Reading a binder interface one change at a time: a minibinder against a GAF domain

The target is a GAF domain-containing protein from the sea animal Oikopleura dioica, and the sequence shown may be one domain of it.

Target sequence: MNRSEFYKALVADFVALVGDSSDVISNTANLSSLLFTRLRAEYGESATNWAGFYFRSSPTELKLGPFCGEPACQLLRFNKGVCGAAARDKKTLLVKDVHAFPGHVACDERSNSELVVPLFFKPAGKDPIVIAVLDMDSPKIGGFSECDQEHCEKLVQILQEKCDFQRLLNYYSLDYNSL

Starting binder, a 64-residue minibinder: GLTPAELADKIARKAAALGDEQLFRQVQNIFRVRLRKEGLSAAEVEGYAREMERLYFEYRRELQ

The two are predicted to dock like this:
Amino acid sequence: MNRSEFYKALVADFVALVGDSSDVISNTANLSSLLFTRLRAEYGESATNWAGFYFRSSPTELKLGPFCGEPACQLLRFNKGVCGAAARDKKTLLVKDVHAFPGHVACDERSNSELVVPLFFKPAGKDPIVIAVLDMDSPKIGGFSECDQEHCEKLVQILQEKCDFQRLLNYYSLDYNSL
Amino acid sequence: GLTPAELADKIARKAAALGDEQLFRQVQNIFRVRLRKEGLSAAEVEGYAREMERLYFEYRRELQ
Repeated sequence: MNRSEFYKALVADFVALVGDSSDVISNTANLSSLLFTRLRAEYGESATNWAGFYFRSSPTELKLGPFCGEPACQLLRFNKGVCGAAARDKKTLLVKDVHAFPGHVACDERSNSELVVPLFFKPAGKDPIVIAVLDMDSPKIGGFSECDQEHCEKLVQILQEKCDFQRLLNYYSLDYNSL
Repeated sequence: GLTPAELADKIARKAAALGDEQLFRQVQNIFRVRLRKEGLSAAEVEGYAREMERLYFEYRRELQ
């Protein structure tokens, strides 16, 4: 299946799976599972070695959320790594070779490329804040392309529309106005 | 694949360049778990983890 057709089917399945659920934990856990298991089933185990989320836990830190893959760092900072940079700079980072990325954090040395997509929470009448990142690793150099970026941004958009991120802020005792 | 010694050295160099000891400790614990999954004994795992730590602080001093 070509990559675009693969993702269109995955997006449709994720929409169906979310249904009426606004639960951040459930929806991010299921998306992690879909991305991890479906990419590997279609393109082999080297398609990805990690797919998951980090949640904003402070003005400058991310904490490990739901994921599939080997164990990962529990705490990441905005000033280090691809996840930190994506959150800090409020933009998707498509990194073809993590070894060429200054300040890369190698929680799993088998990762050679990475795609990180920030998630935004925008209360009515307020500016958006980064509330989380979707992080995907591949053991291949250039394991992700613009096609992966485009469709992962669409998946993130679904999460942004469906999830109750205020409950996530409450979990970490964060005040929107401090972010 | 890298040997445990080569992996320890690679991790120590990268972590030292970042200059964040808490992050190093997290990566060191992940390294311990990885080696145990690969079948190394507890003594072997701790030996490589301690060597990684020695290298980390050596490289930190060199980057001053």

No binder here was made or tested in the laboratory: the structures are computed, and every effect on binding is a prediction.

The site on the target is made mostly of loops. One stretch runs from Glu70 to Gln74 and leads into a strand, Leu75 to Arg77, with Lys80 just beyond. A second loop runs from Gly103 to Arg110, and His99 sits on a nearby helix. The surface is mixed: greasy or small residues (Ala72, Cys73, Leu75, Val105, Ala106) lie among acids (Glu70, Asp108, Glu109) and bases (Arg77, Lys80, Arg110).

The starting binder meets this site with two helices and the loop between them. On helix 1, Leu7 rests against Glu109, and Leu18 contacts Lys80, Gly103 and Val105. In the loop, Asp20 forms a salt bridge, a pairing of opposite charges, with Arg77. On helix 2, Gln22 hydrogen-bonds to Arg77, Leu23 covers Val105, Gln26 hydrogen-bonds to the backbone of Gln74 and Leu75, and Ile30 sits on Ala72 and Cys73. Farther along, Arg34 and Lys37 pair with Glu109 and Glu70. Each design below is compared with the running best, which at first is this starting binder.

The first design carries D20N+I30L. Asp20, in the loop, pairs with Arg77 and also touches Lys80; Ile30, on helix 2, sits against Ala72 and Cys73. The design is predicted to bind much more weakly, so the starting binder remains the running best. The model settles on no reliable position for either new side chain. Asparagine has no charge to offer Arg77, which may contribute, but the two changes cannot be separated.

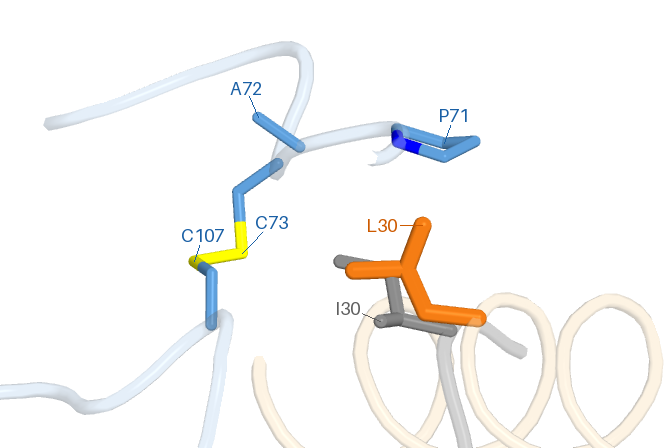
Close-up of I30L near the target's Pro71, Ala72, Cys73 and Cys107, with the old side chain in gray, the new one in orange and the target in blue. The close-ups each come from a single predicted structure, whose polar contacts are dashed; only those that persist from model to model count as bonds in the text.

The next design makes one change, K10R. Lys10, on helix 1, only grazes the target's His99 and Glu109. The change is predicted to be harmless, with no clear gain, and the running best stays. Arg10 makes no lasting contact, although the binder's Arg34 now rests on Glu109. Both side chains are long and positively charged, which probably explains the small effect.

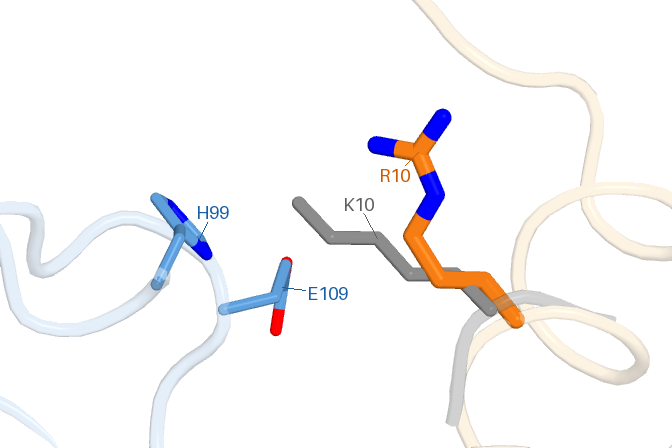
Close-up of K10R near the target's His99 and Glu109.

L7F follows. Leu7, on helix 1, lies against Glu109. This design ranks lower in the predictions, and the running best is unchanged. Phe7 has no dependable modelled position. The larger aromatic ring may simply not find a good place beside Glu109.

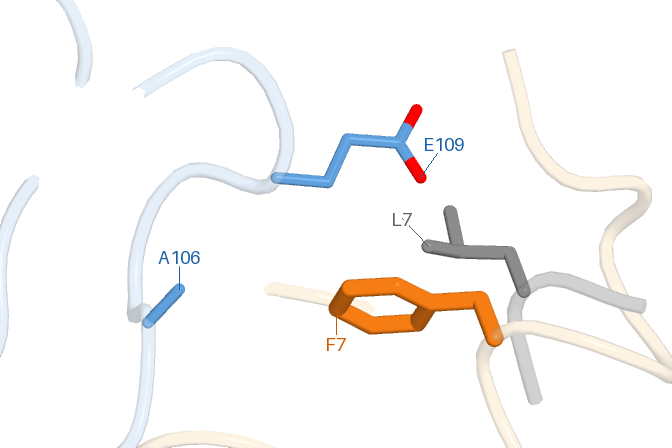
Close-up of L7F near the target's Ala106 and Glu109.

Now two neighboring contacts on helix 2 change together: L23I+V27I. Leu23 covers Val105, while Val27 lightly touches Cys73 and Ala106. The pair is predicted to be helpful, and this design becomes the running best. Ile23 spreads light contacts over Leu75, Arg77, Lys80 and Val105; Ile27 reaches Val105 and Cys107 as well as its old partners, and Gln22 now lies against Leu75. Isoleucine's branched, greasy side chain seems to suit this shallow surface, though the pair shares the credit.

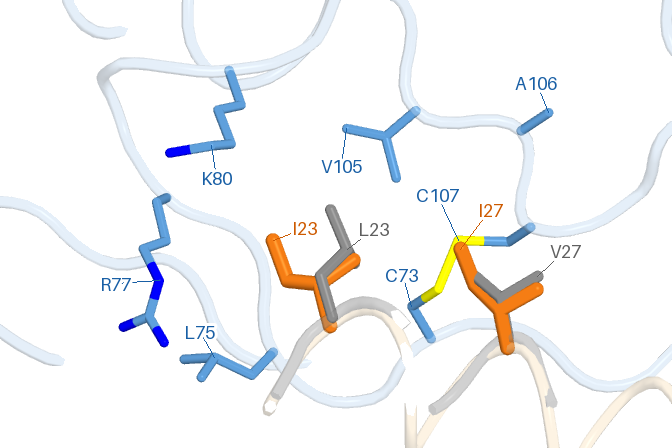
Close-up of L23I+V27I near the target's Cys73, Leu75, Arg77, Lys80, Val105, Ala106 and Cys107.

K10R is tried again on this new background, where Lys10 forms a salt bridge with Glu109. The predicted affinity is about the same, so the running best keeps its lysine. Arg10 makes only slight contact with Glu109. The contacts alone would suggest a loss, and they do not explain why none is predicted.

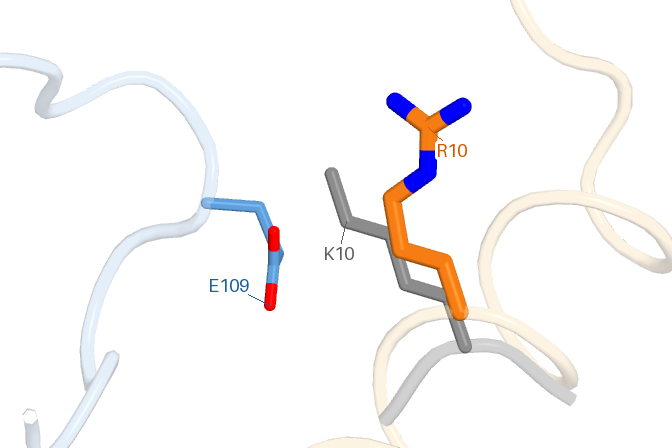
Close-up of K10R, on the new background, near the target's Glu109.

The next design combines K14R+D20E. Lys14, on helix 1, brushes His99, His104 and Ala106; Asp20 pairs with Arg77 and touches Lys80. Together the changes are expected to reduce affinity greatly, and the running best stands. Neither new side chain has a trustworthy position. Both keep their charge but are larger, so size or reach may matter, at one position or both.

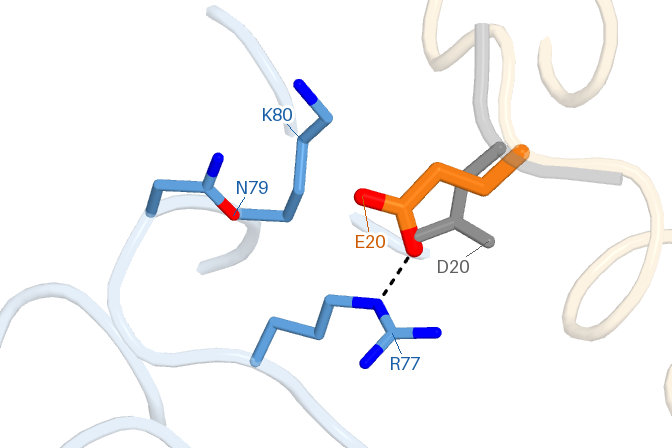
Close-up of D20E near the target's Arg77, Asn79 and Lys80.

Three helix 2 residues change in I27M+R34Q+K37N. Ile27 makes light contact with Cys73, Val105, Ala106 and Cys107. Arg34 pairs with Glu109 while lying close to the like-charged Arg110, and Lys37 pairs with Glu70. This design is predicted to bind far more weakly, so it is not carried forward. Met27 touches only Cys73 and Ala106, Gln34 grazes Cys107 and Asp108, and Asn37 barely reaches Glu70, while Ile30 gains contact with Cys107. Losing two positive charges beside target acids is a likely part of the cost, but I27M may share it.

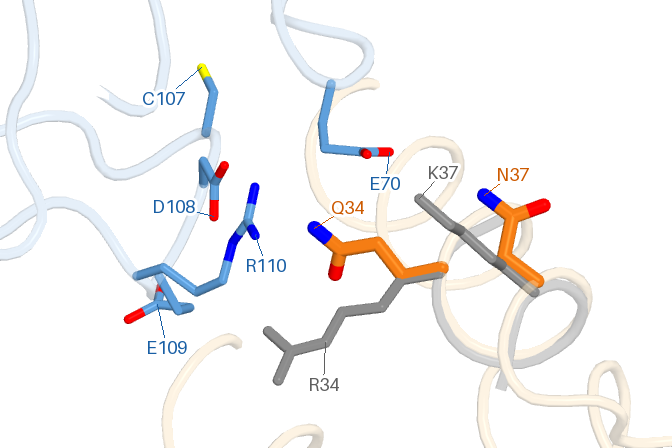
Close-up of R34Q+K37N near the target's Glu70, Cys107, Asp108, Glu109 and Arg110.

L18F+I23F places two aromatic rings where the helices approach the loop. Leu18, near the end of helix 1, contacts Lys80, Gly103 and Val105; Ile23, on helix 2, lightly touches Leu75, Arg77, Lys80 and Val105. The design ranks much lower by prediction, and the running best is kept. Neither ring is placed with confidence. Two bulky side chains may be too much for this area, though this design cannot say which matters more.

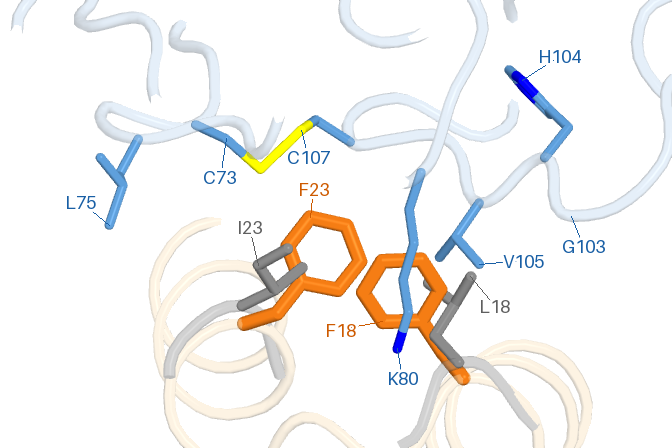
Close-up of L18F+I23F near the target's Cys73, Leu75, Lys80, Gly103, His104, Val105 and Cys107.

L18F returns with a smaller partner in L18F+I23V. The old contacts are those just described. Again the predicted binding is much weaker, and the running best does not change. Phe18 touches Lys80 and Val105, and its backbone hydrogen-bonds to Lys80, but Val23 grazes only Leu75, and Asp20 no longer rests on Lys80. The larger residue at 18 and the smaller one at 23 could each contribute.

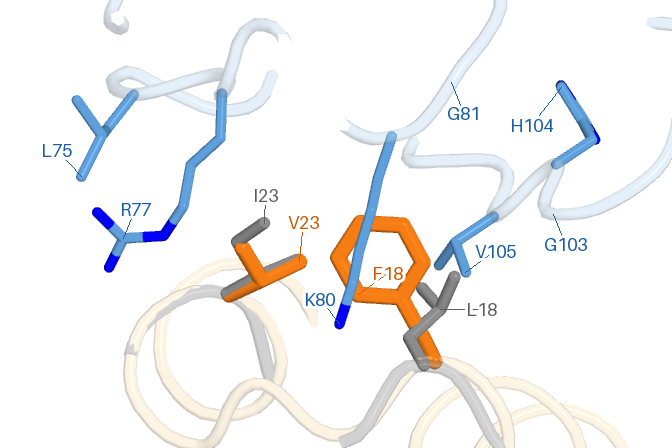
Close-up of L18F+I23V near the target's Leu75, Arg77, Lys80, Gly81, Gly103, His104 and Val105.

L18W tests position 18 alone, again replacing the leucine that contacts Lys80, Gly103 and Val105. It is predicted to be harmful, and the running best remains. Trp18 still covers Lys80 and Val105 but not Gly103, and Asp20 loses its packing on Lys80. The bulk of tryptophan probably disturbs its surroundings.

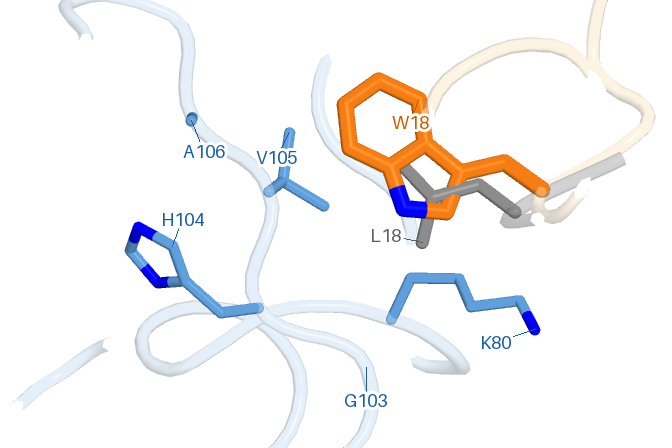
Close-up of L18W near the target's Lys80, Gly103, His104, Val105 and Ala106.

I23F then tests position 23 alone. Ile23 has its light contacts with Leu75, Arg77, Lys80 and Val105. The predicted loss of affinity is large, and the running best stays in place. Phe23 does make contact, against Cys73 and Val105, but Gln22 no longer lies on Leu75. More contact from one ring is evidently not enough; its size may upset the neighboring fit.

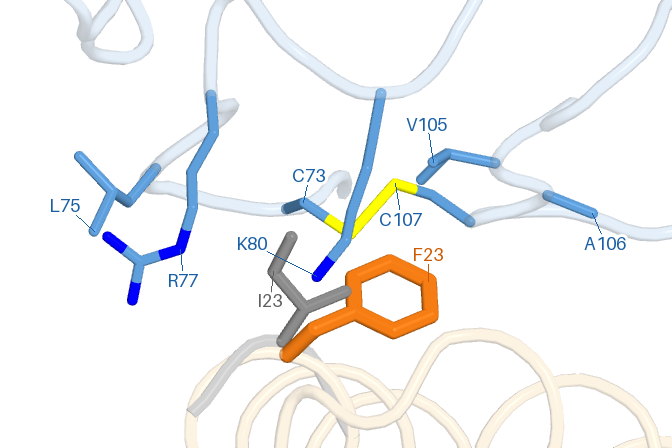
Close-up of I23F near the target's Cys73, Leu75, Arg77, Lys80, Val105, Ala106 and Cys107.

Three changes come together in Q22D+Q26E+V33F, all on helix 2. Gln22 lies on Leu75 and hydrogen-bonds to Arg77. Gln26 covers Cys73 and Leu75 and hydrogen-bonds to the backbone of Gln74 and Leu75. Val33 just touches Pro71. The design is predicted to bind much more weakly, leaving the running best as it was. Yet Asp22 forms a salt bridge with Arg77, and Glu26 keeps its backbone hydrogen bonds; Phe33 finds no lasting contact. These contacts do not explain so large a drop, and no single change can be blamed.

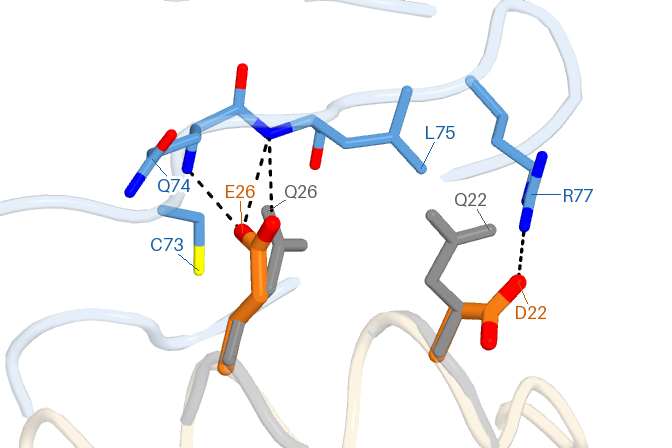
Close-up of Q22D+Q26E near the target's Cys73, Gln74, Leu75 and Arg77.

L7A+Q26L pairs a change on each helix. Leu7 rests on Glu109, and Gln26 has the packing and backbone hydrogen bonds just described. Computed affinity falls sharply, so the running best is retained. Neither new residue is placed reliably. Leucine's side chain cannot hydrogen-bond, a plausible cost at position 26, but the shortened side chain at position 7 may matter too.

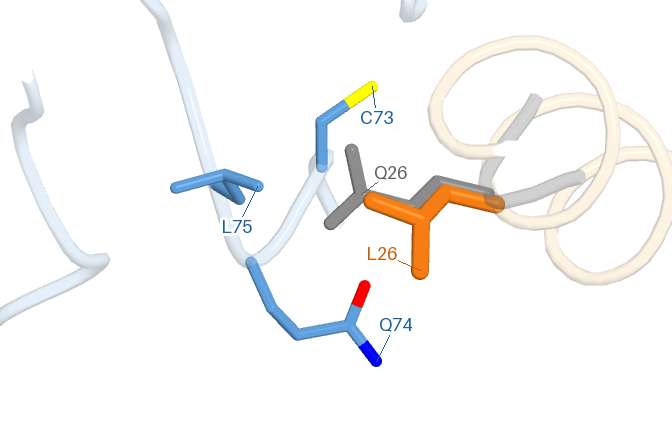
Close-up of Q26L near the target's Cys73, Gln74 and Leu75.

The next design changes helix 1 in three places: L7R+K10R+A15H. Leu7 lies against Glu109, Lys10 pairs with Glu109, and Ala15 has no lasting contact. The combination is expected to enhance affinity, and it becomes the running best. Arg7 forms a salt bridge with Glu109, while Arg10 has no steady partner. His15 covers Ala106 and hydrogen-bonds to its backbone, and nearby Lys14 now hydrogen-bonds to His104. New polar and charged contacts are a reasonable explanation, but the credit belongs to the set.

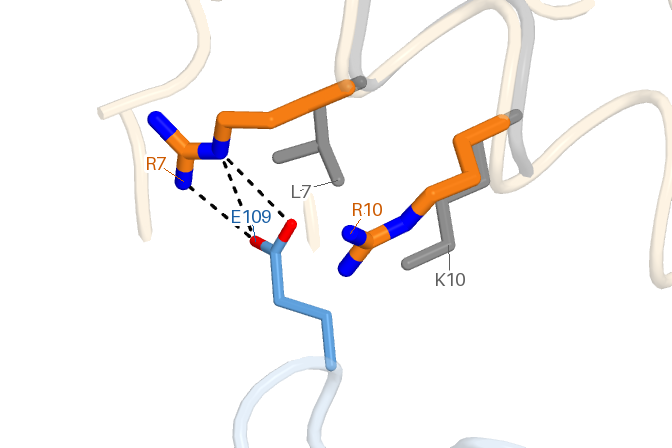
Close-up of L7R+K10R near the target's Glu109.

I11L is a subtle change on helix 1, where Ile11 only grazes Glu109. This design ranks higher in the predictions and is the new running best. Leu11 rests more fully on Glu109, although Leu18 loses contact with Val105 and Ile27 with Cys73. The two side chains are equal in size but branch differently, so shape may be the reason; the mixed contacts leave this uncertain.

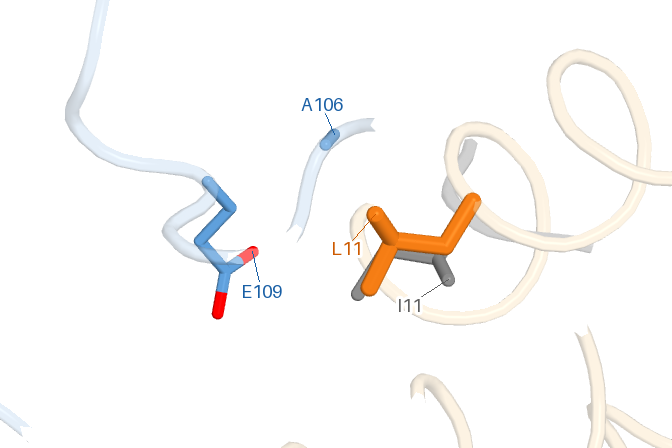
Close-up of I11L near the target's Ala106 and Glu109.

R7L puts leucine back at position 7, where Arg7 pairs with Glu109. The reversal is predicted to bind more weakly, and the running best keeps Arg7. Leu7 and Arg34 both rest on Glu109, but Leu11 loses its contact there and Arg34 its salt bridge with Asp108. An uncharged side chain cannot replace arginine's attraction to an acid, which probably accounts for part of the loss.

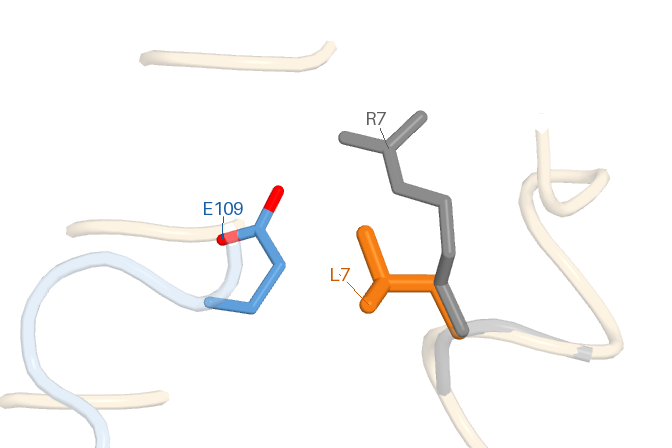
Close-up of R7L near the target's Glu109.

D20Y+R34N changes the loop and helix 2. In the running best, Asp20 pairs with both Arg77 and Lys80, and Arg34 pairs with Asp108 despite the nearby Arg110. The predicted outcome is strongly harmful, and the running best stays. Tyr20 hydrogen-bonds to Arg77 and lies against it, but Asn34 has no lasting contact; Ile23 gains Lys80 while Gln22 loses Leu75. Both changes remove a charge that faces its opposite, a likely shared cause.

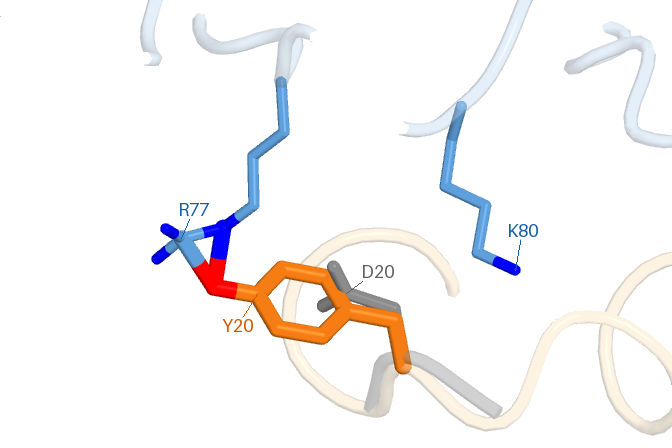
Close-up of D20Y near the target's Arg77 and Lys80.

R10K+D20G comes next. Arg10 now pairs with Glu109, and Asp20 with Arg77 and Lys80. The design ranks much lower by prediction, and the running best is unchanged. Lys10 finds no steady contact, Gly20 barely meets Lys80, and Gln22 leaves Leu75, while Arg34 rests on Arg110. Glycine has no side chain with which to pair with the two bases, a likely part of the loss, though the changes were made together.

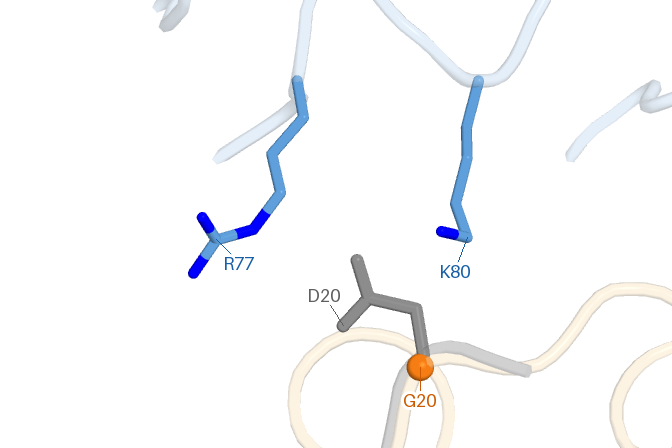
Close-up of D20G near the target's Arg77 and Lys80.

That was the last design. The overall best is the one that gained I11L, which carries L7R+K10R+I11L+A15H+L23I+V27I relative to the start. It is predicted to bind much more tightly than the starting binder, and its modelled interface is confident.

Final binder: GLTPAERADRLARKHAALGDEQIFRQIQNIFRVRLRKEGLSAAEVEGYAREMERLYFEYRRELQ

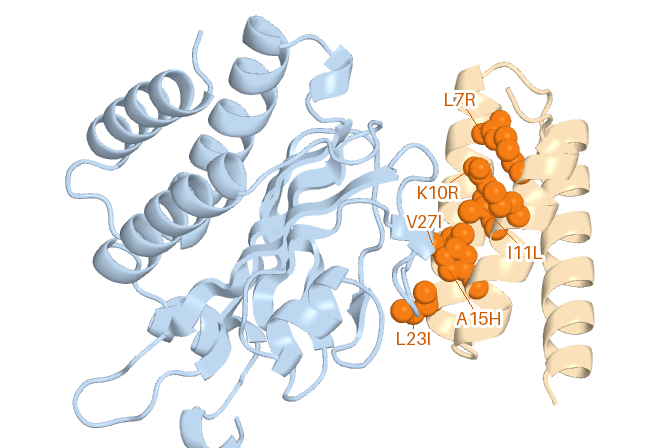
The whole final complex, with the target in pale blue, the binder in pale orange and the side chains that differ from the start as orange spheres.

What do the predictions favor against this target? On helix 1, they favor a positive charge at position 7, facing Glu109: arginine ranks above leucine when that change is tested alone. Position 10 accepts lysine or arginine about equally in the single-change tests. Leucine is preferred to isoleucine at 11. Lys14 and His15 reach His104 and Ala106 in the final model, but the benefit of His15 was seen only as part of a set. Leucine suits position 18; tryptophan alone is unfavorable, and both designs with phenylalanine there also rank lower.

In the loop, Asp20 faces Arg77 and Lys80. Asparagine, glutamate, tyrosine and glycine all appear in much weaker designs, always beside another change, so keeping aspartate is the cautious choice. On helix 2, Gln22 and Gln26 supply hydrogen bonds around Leu75, and replacing them is risky but not separately tested. Isoleucine is favored at 23, where phenylalanine alone is strongly unfavorable. Isoleucines at 27 and 30 belong to the greasy contact with Ala72, Cys73 and Cys107. Arg34 and Lys37 face acids, and designs that remove their charge do poorly, again in combination.

The broad pattern is to match charges at the edges, keep compact greasy side chains in the middle, and avoid large aromatic rings at 18 and 23. A new contact is not by itself a sign of better predicted binding.